Mutating a minibinder against a Planctomyces DUF2237 protein

The surface that this binder covered lay mostly along a helix near the C-terminus of the target, a DUF2237 domain-containing protein from Planctomyces sp. That helix offered a strip of valine and leucine side chains bordered by arginines, with a more polar patch of loops and short helices beside it. All structures and binding effects described here are model predictions, and none was measured in an experiment.

Target sequence: MTSILNEPIKLCSLNPLTGYKRDGYCTNIEGDSGTHVVCAKVTDNFLQFTKGKGNDLITPRNGFPGLKSGDKWCLCALRWEEARKAGAAPPVDLYSTDKSALKFNNLDTYLQNKLTPQVEGLVNRLSDLRAQRQANSS

Starting binder sequence: QIKVIEEFEKELKKAKTYVEKLKVLVEMMEKFKDSPAVDRAFELMENYPGVSLESVIEFLIKSLFERERRKAQ

The two are predicted to dock like this:
């Protein structure tokens, strides 16, 4: 199992427990017609965008925990690209993204949206701001 | 206040990547966290699921300038 960086793929997330096999890895699995190989730290902007396109990742359901801003998840590669075209793509953990993601975009595209410690901090700060305003405005 | 908003406007023009635009948005919302304009920007994102970060930032800039203009009147 190889990441987009040609290294052994790293864990995406155990909380929430992600991966097509629910083992925390965004590996390319035979039978996964959605190609859930892009490990991304989701944002409110992405979650609202993709829900509006018929991909509700917010609402919990059987076998799916529901996501909130700051969660890492193995995204469908086509849904990530759909969001990128609209300027709503969440940052990508390249160490935890399967090499098969290159079937959908070149490496430079993912690099321009790379998750770093700085970016992780930005996503967390935005989520905190939203939470503070909801608590204060009620 | 107007000078600070103008600095963010310049930073938006320089921001080319999603990450750079996200940085502008977060810093701007933190700087103006007490303004009702920030609440309206969150509402924009909720009501228009396809809105870009650039459009949200432009909306926020416009709303902040309008509020500052009224104070000067």
């Amino acid at each position: 199992m190889t990441s987009i960086l040609n290294e052994p793929i790293k864990l995406c997330s155990l909380n929430p427990l992600t991966g097509y096999k629910r083992d925390g890895y965004c590996t390319n699995i035979e039978g996964d017609s959605g190609t859930h190989v892009v490990c991304a730290k989701v944002t409110d902007n992405f979650l609202q965008f993709t829900k509006g396109k018929g991909n509700d990742l917010i609402t919990p359901r059987n076998g799916f925990p529901g996501l909130k801003s700051g969660d890492k998840w193995c995204l469908c590669a086509l849904r990530w690209e759909e969001a990128r075209k609209a300027g709503a793509a969440p940052p990508v953990d390249l160490y935890s993204t399967d090499k098969s993601a290159l079937k959908f975009n070149n490496l430079d595209t993912y690099l321009q949206n790379k998750l770093t410690p700085q970016v992780e901090g930005l996503v967390n700060r935005l989520s905190d701001l939203r939470a503070q305003r909801q608590a204060n405005s009620s | 206040q107007i000078k600070v908003i103008e600095e963010f406007e310049k930073e938006l023009k320089k921001a080319k990547t999603y990450v750079e635009k996200l940085k502008v948005l977060v810093e701007m919302m933190e700087k103006f966290k007490d303004s009702p304009a920030v609440d309206r920007a969150f509402e924009l994102m909720e009501n228009y699921p396809g809105v870009s970060l650039e459009s949200v930032i432009e909306f926020l800039i416009k709303s902040l300038f309008e509020r500052e203009r009224r104070k000067a009147q």

The starting design, a 73-residue minibinder, laid its second and third helices against the strip. Binder V19, L22, V26 and F42 covered target V119, L122, L126 and L129, while binder E30, E46 and D39 formed salt bridges with target R125, R130 and R133, respectively. This was the first baseline, and each design was built on and compared with the best one so far. Mutations always refer to binder residues.

The binder with E27D+E30L+E46K was predicted to be a hit comparable to the baseline. In helix 2, L30 gave up the salt bridge to target R125 but packed against R125 and L129, and position 27 stayed peripheral. In helix 3, K46 lost the bridge to target R130, while binder D39 gained packing on target R133. Neither lost bridge seemed indispensable, although the new packing may have compensated. The baseline was unchanged.

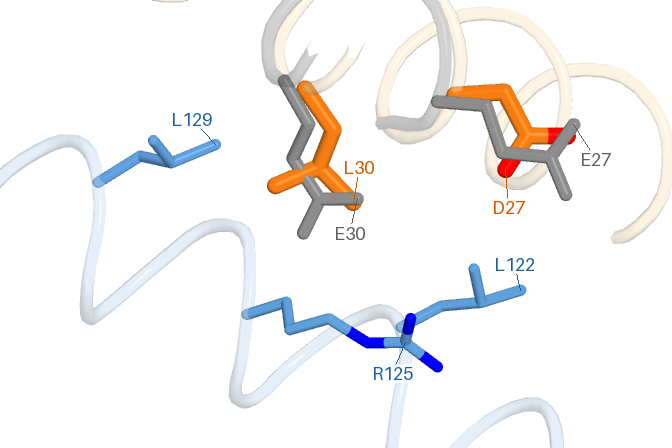
E30L and E27D near target L122, R125 and L129, with old side chains in gray, new ones in orange and target residues in blue. Each close-up shows one of several predicted models, with close polar atoms joined by dashes; a bond that most other predictions lack is treated as absent in the text.

Consider Y18P+E27W+P36V. Predicted affinity fell below the baseline, and the model could not place the binder with confidence. Y18, at the start of helix 2, had hydrogen-bonded to target T43 and rested on A88 and A89, whereas E27 and P36 had only grazed the target. Losing the tyrosine's ring and hydroxyl was a plausible cause, though not an isolated one.

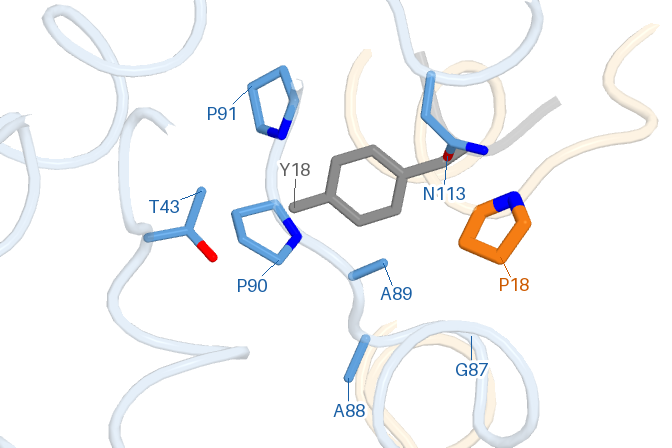
Y18P, laid onto the earlier pose, near target T43, A88, A89 and P91.

In silico, D34W+V38W+D39E left affinity about where it was. Binder D34 had brushed target R133 and V38 had packed against it, but neither tryptophan found a steady contact. The binder shifted, and E39 paired with target R125 in place of R133. Binder Y18 lost its hydrogen bond to target T43 and settled against N45, while binder V19 moved from target V119 to P91. The design apparently traded one set of contacts for another, and it was not kept.

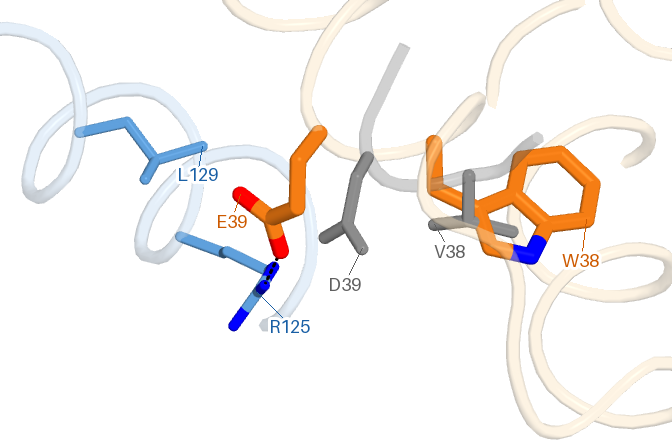
D39E and V38W near target R125 and L129, with the old binder laid onto the new pose.

The short version for T17H+V26Y+V38D was likely worse binding, with no reliable pose. T17 had been marginal, but V26 had nestled among target L122, R125 and L126, and V38 had leaned on R133. Tyrosine may have been too large for the space at position 26, although the other mutations could also have contributed.

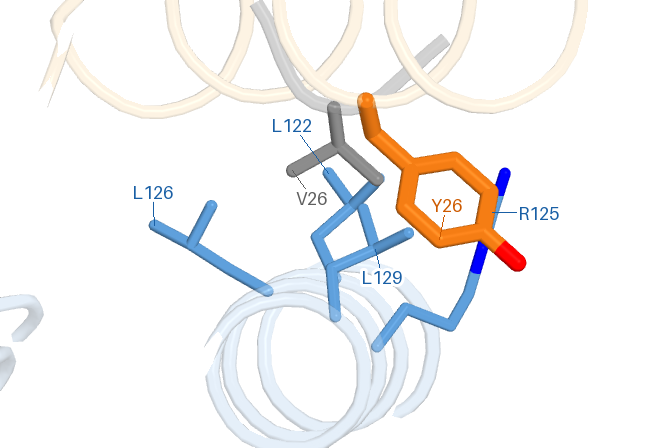
V26Y, laid onto the earlier pose, among target L122, R125, L126 and L129.

The Y18F+E30I+D34I variant was dropped, as it was predicted to bind worse. It removed the hydroxyl that could bond to target T43, the charge that paired with target R125, and an aspartate at the fringe of R133. No convincing complex emerged. Since an earlier design had tolerated leucine at position 30, the lost salt bridge alone seemed an insufficient explanation.

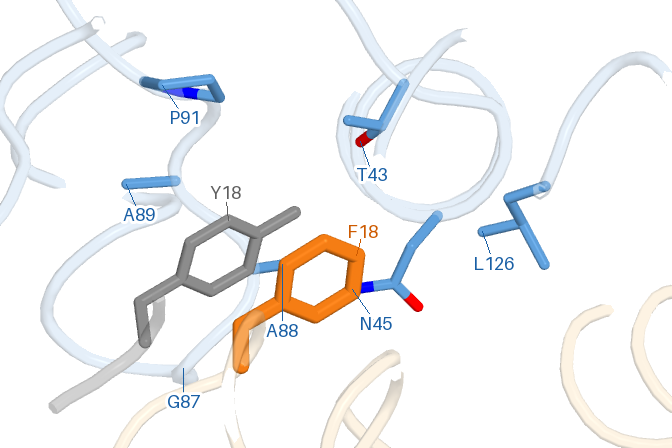
Y18F, laid onto the earlier pose, near target T43, A88, A89 and P91.

The binder with K33R+M45R+L53R was a weaker predicted hit than the baseline, and its placement was uncertain. Loop residue K33 had made a backbone hydrogen bond to target R133, M45 had grazed target Q48, and L53 in helix 4 had packed on target N45. Replacing two hydrophobic residues with arginines may have disturbed packing or added repulsion near an arginine-rich surface.

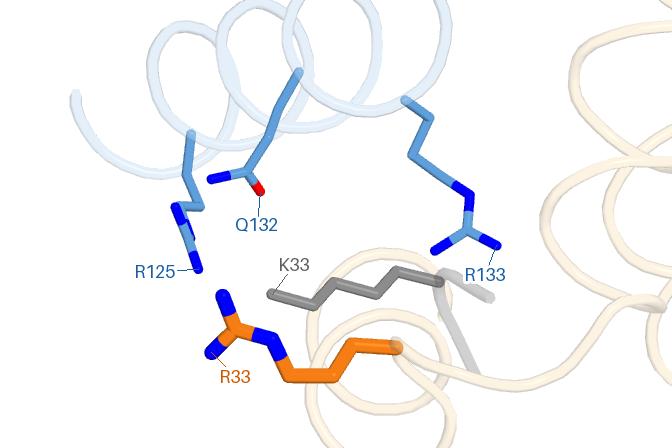
K33R near target R125, Q132 and R133.

Next consider E30K+K33Q. Computed affinity was lowered, again without a dependable pose. Lysine at position 30 put a positive charge where glutamate had paired with target R125. Repulsion would explain why this design fared worse than the one carrying neutral leucine there, but the change at K33, whose backbone had bonded to target R133, could not be excluded.

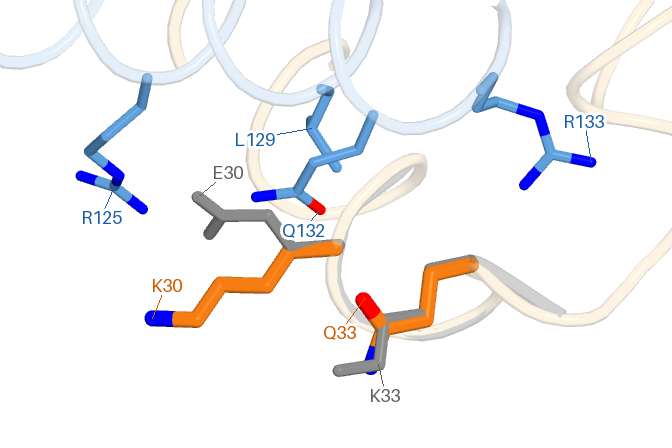
E30K and K33Q, laid onto the earlier pose, near target R125, L129 and R133.

In silico, K33Y+F42E reduced affinity and left the binding mode unresolved. F42 in helix 3 had spanned target L126, L129, R130 and R133. Glutamate might seem to suit the arginines, but their long stems and the leucines form a largely nonpolar bed, better matched to an aromatic ring. That loss was a likely contributor, alongside any disturbance of the K33 loop at target R133.

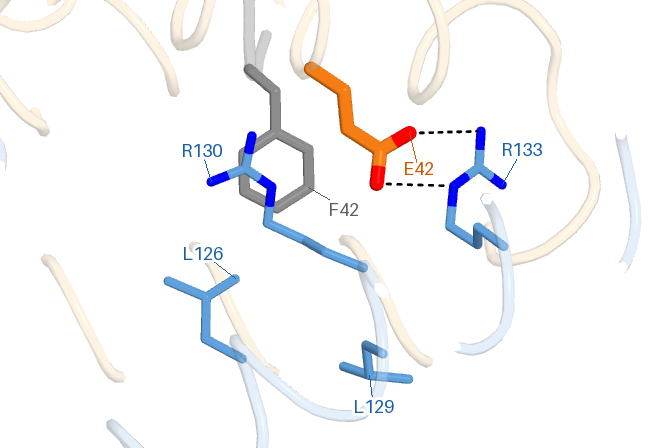
F42E facing target L126, L129, R130 and R133.

For V19E+E46T, the short version was likely much better binding. V19 had simply packed on target V119, whereas E19 kept that contact and added a hydrogen bond to target T116. T46 replaced the salt bridge to target R130 with a hydrogen bond. Binder Y18 let go of target T43, gaining a backbone-to-backbone hydrogen bond with Q112 and packing on V119, and binder S52 came to rest on target G87.

Glutamate plausibly suited this edge of the strip because its stem could cover a nonpolar residue while its tip reached a polar one. Neither mutation was tested alone, so the credit belonged to the pair. This design became the baseline.

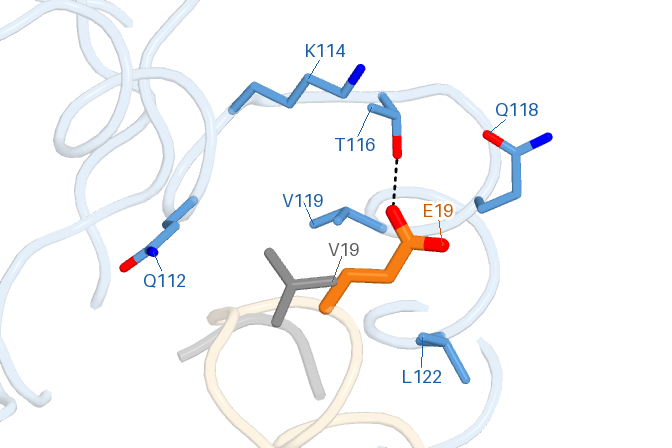
V19E near target Q112, T116, V119 and L122.

The Y18F+V51S variant was set aside for weaker predicted binding. F18 still packed on target P91, N113 and V119, but the backbone bond to Q112 disappeared, as did binder T17's packing on that residue. S51 preserved the loop's backbone bond to target N45. The Q112 bond had not used the tyrosine hydroxyl, so any effect of phenylalanine on it was presumably indirect.

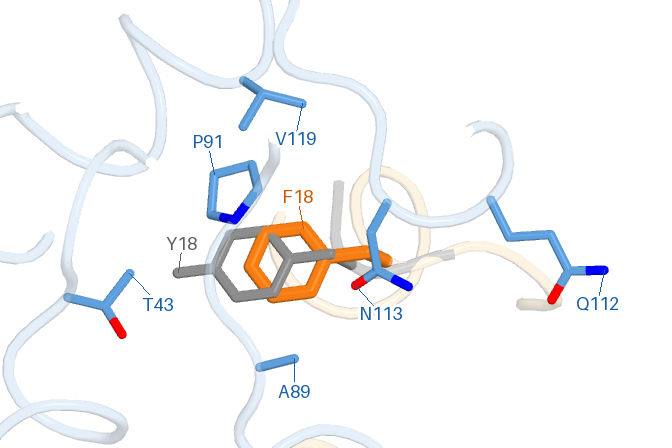
Y18F near target P91, Q112, N113 and V119.

The binder with L25T+S52K came out as a weaker hit in the prediction. Neither leucine nor threonine at position 25 touched the target steadily. K52 packed on target A86 where serine had met G87, and binder E30 lost its packing on target L129. These small changes did not clearly explain the decline, though threonine may have supported helix 2 less well than leucine.

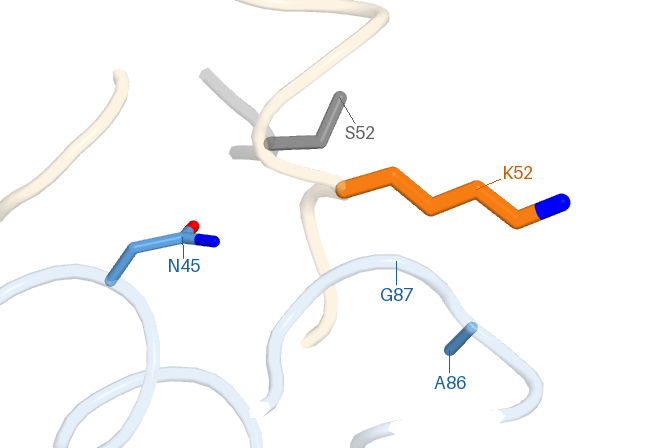
S52K near target N45, A86 and G87.

Consider M29V+V38L+S52K. Predicted affinity was lowered sharply, even though V29 packed on target L129, which methionine had only brushed, and L38 and K52 retained contacts with target R133 and G87. Elsewhere, binder L22 and P49 gained packing, but binder T17, K23 and F42 lost it on target Q112, L122 and L129, respectively. Both designs with K52 had now fallen short, suggesting a poor fit for a long, charged side chain there without proving it.

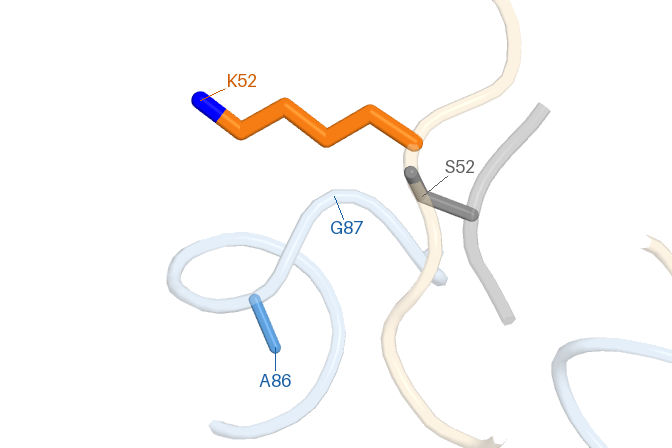
S52K beside target A86 and G87.

In silico, V26A+D39E+M45N weakened binding greatly. Of valine's partners, target L122, R125 and L126, alanine retained only L126. E39 kept the salt bridge to target R133, and the new asparagine merely grazed target N45 where methionine had skimmed L126 and R130. Binder L22 gained contact with target L126, but thinner hydrophobic cover over the strip remained a reasonable explanation.

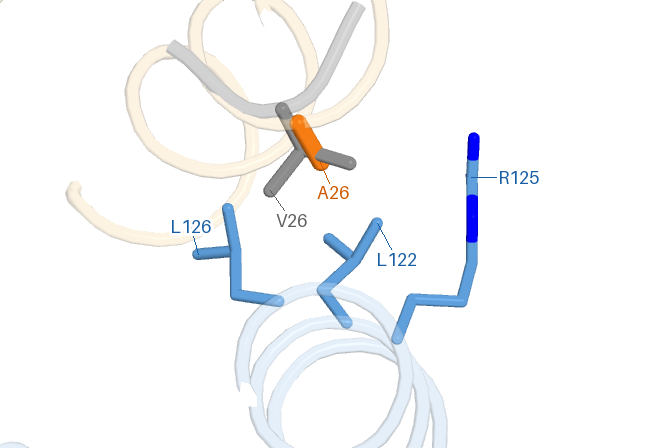
V26A facing target L122, R125 and L126.

The short version for L25R+V38N+T46V was likely far worse binding. R25 reached target L126, bringing a charged side chain to a nonpolar spot, and N38 offered target R133 a more polar packing partner than valine. V46, similar in shape to threonine but lacking its hydroxyl, lost the hydrogen bond to target R130 and hardly touched it. Any of these could have been costly.

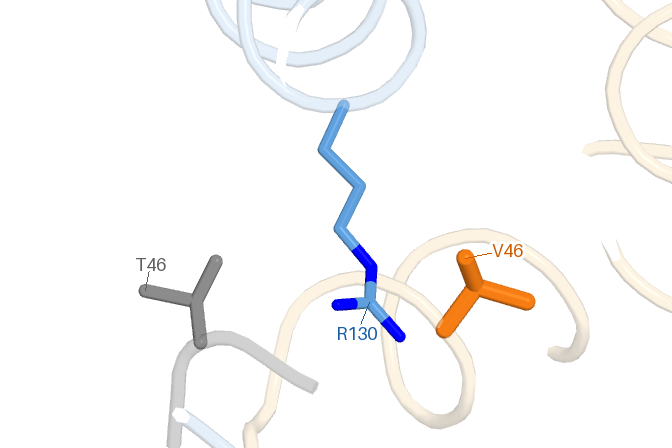
T46V near target R130, with the old binder laid onto the new pose.

The L22S+K33G+V51T variant was discarded, with much poorer predicted binding and no trustworthy pose. L22 had packed on target L122, a contact that small, polar serine was poorly equipped to replace. K33 and V51 had bonded through their backbones to target R133 and N45, and the substitutions, particularly flexible glycine, may have unsettled those loops.

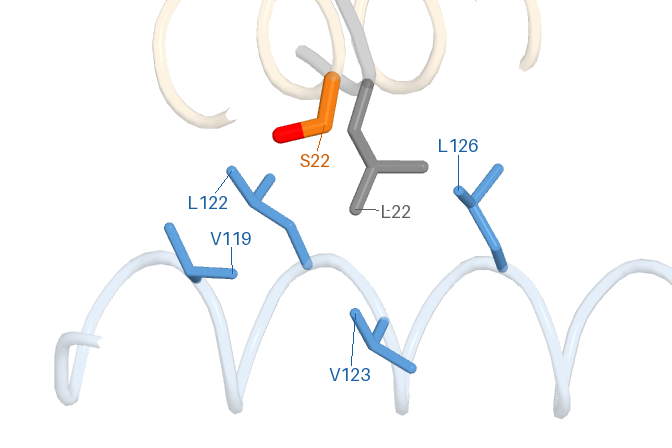
L22S near target V119, L122, V123 and L126.

The binder with E9R+L22I+V51A was a stronger predicted hit than the baseline. Position 9 in helix 1 made no steady target contact before or after. I22 kept the packing on target L122, and A51 kept the backbone bond to target N45. Around them, binder M29 and M45 closed onto target L126, and binder T46 packed on target D44 while losing its hydrogen bond to R130. Binder K23 and P49 lost packing on target L122 and Q48.

Fuller burial of target L126 may have outweighed these losses, though no single mutation could be credited. This design became the baseline, carrying V19E+E46T forward with it.

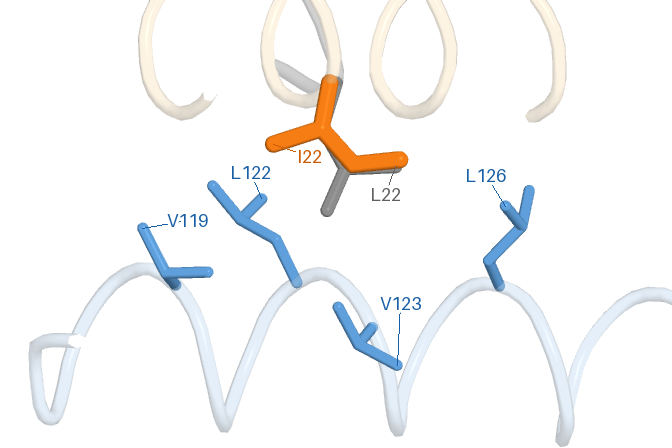
L22I near target V119, L122, V123 and L126.

Now consider D39W+T46Y. Modelled affinity was lowered. W39 exchanged the salt bridge to target R133 for packing on L129, R130 and R133. Y46 kept contact with target D44 and R130 and added a hydrogen bond to the backbone of N45, while binder E43 paired with target R130. However, binder K33 and S35 lost their backbone bonds to target R133, binder K33 approached the like-charged target R125, and binder V26 left target L126. The large rings apparently gained contacts at the expense of the existing fit.

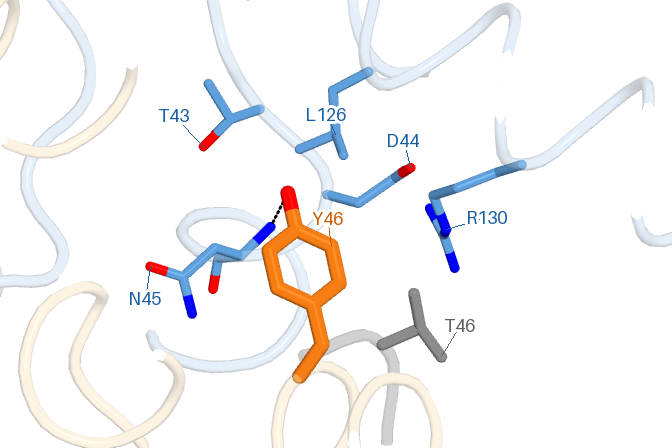
T46Y near target D44, N45 and R130, with the old binder laid onto the new pose.

In silico, E30S+M45H+G50T cut affinity substantially. S30 hydrogen-bonded to target R125 but lacked glutamate's salt bridge and its packing on L129. H45 packed on target N45, leaving L126, which methionine had covered. Position 50 remained peripheral, although replacing glycine could have strained its loop. Reduced cover of both target leucines offered a plausible explanation.

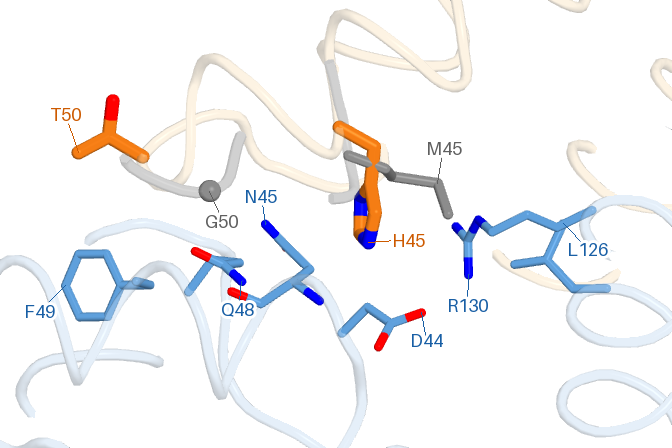
M45H and G50T near target N45, F49 and L126.

For M29Q+D39E, the short version was likely much weaker binding, with no pose the model could settle on. M29 had packed on target L126, and D39 had paired with target R133. Glutamate at position 39 had formed salt bridges in earlier designs, one of them level with its baseline, so suspicion fell more on the polar glutamine facing a leucine. Neither mutation was isolated, and the baseline stood.

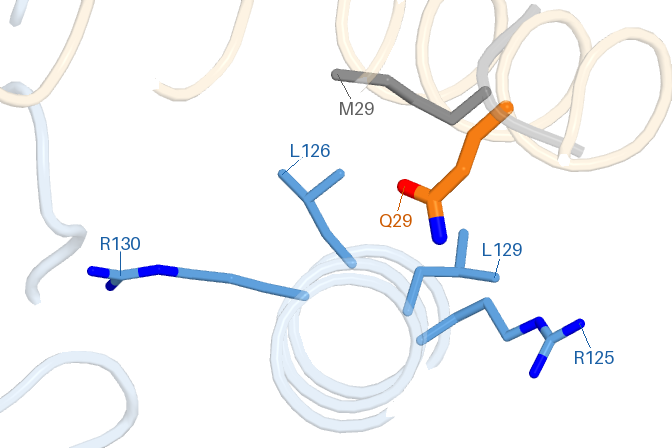
M29Q, laid onto the earlier pose, near target R125, L126, L129 and R130.

The best design overall carried E9R+V19E+L22I+E46T+V51A. It was predicted to bind far better than the starting design, and its interface was modelled with confidence.

Final binder sequence: QIKVIEEFRKELKKAKTYEEKIKVLVEMMEKFKDSPAVDRAFELMTNYPGASLESVIEFLIKSLFERERRKAQ

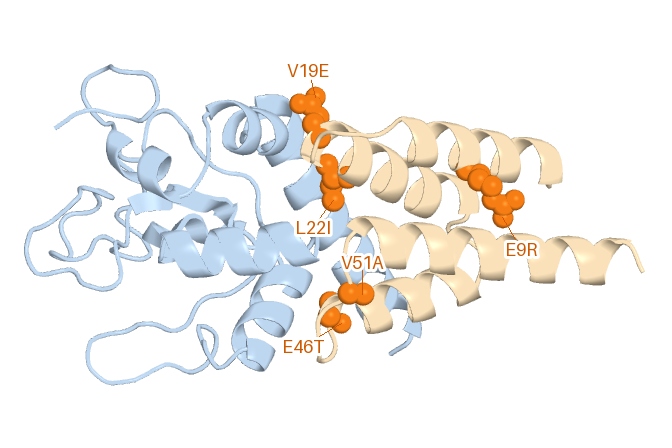
The final complex, with the target in pale blue, the binder in pale orange and side chains that differ from the start as orange spheres.

Taken together, the predictions favored close hydrophobic cover of target L122, L126 and L129, supplied by binder I22, L25, V26, M29, F42 and M45. At one end of that strip, they favored binder Y18 against target P91 and V119 with its backbone bonded to Q112, and E19 reaching target T116. At the other, they favored binder V38 and D39 against target R133, supported by backbone bonds from the K33 and S35 loop. Binder E30 paired with target R125, although leucine was tolerated there in one design. Small residues suited binder positions 46, 51 and 52 beside target D44, N45 and G87.

The predictions disfavored designs that put polar or charged side chains over the leucines, made position 26 much larger or smaller, placed positive charge opposite target R125, or added bulk that displaced the bonds to target R133. Because mutations always came in groups, these preferences are inferences from combinations, and the strongest support was for V19E+E46T followed by E9R+L22I+V51A.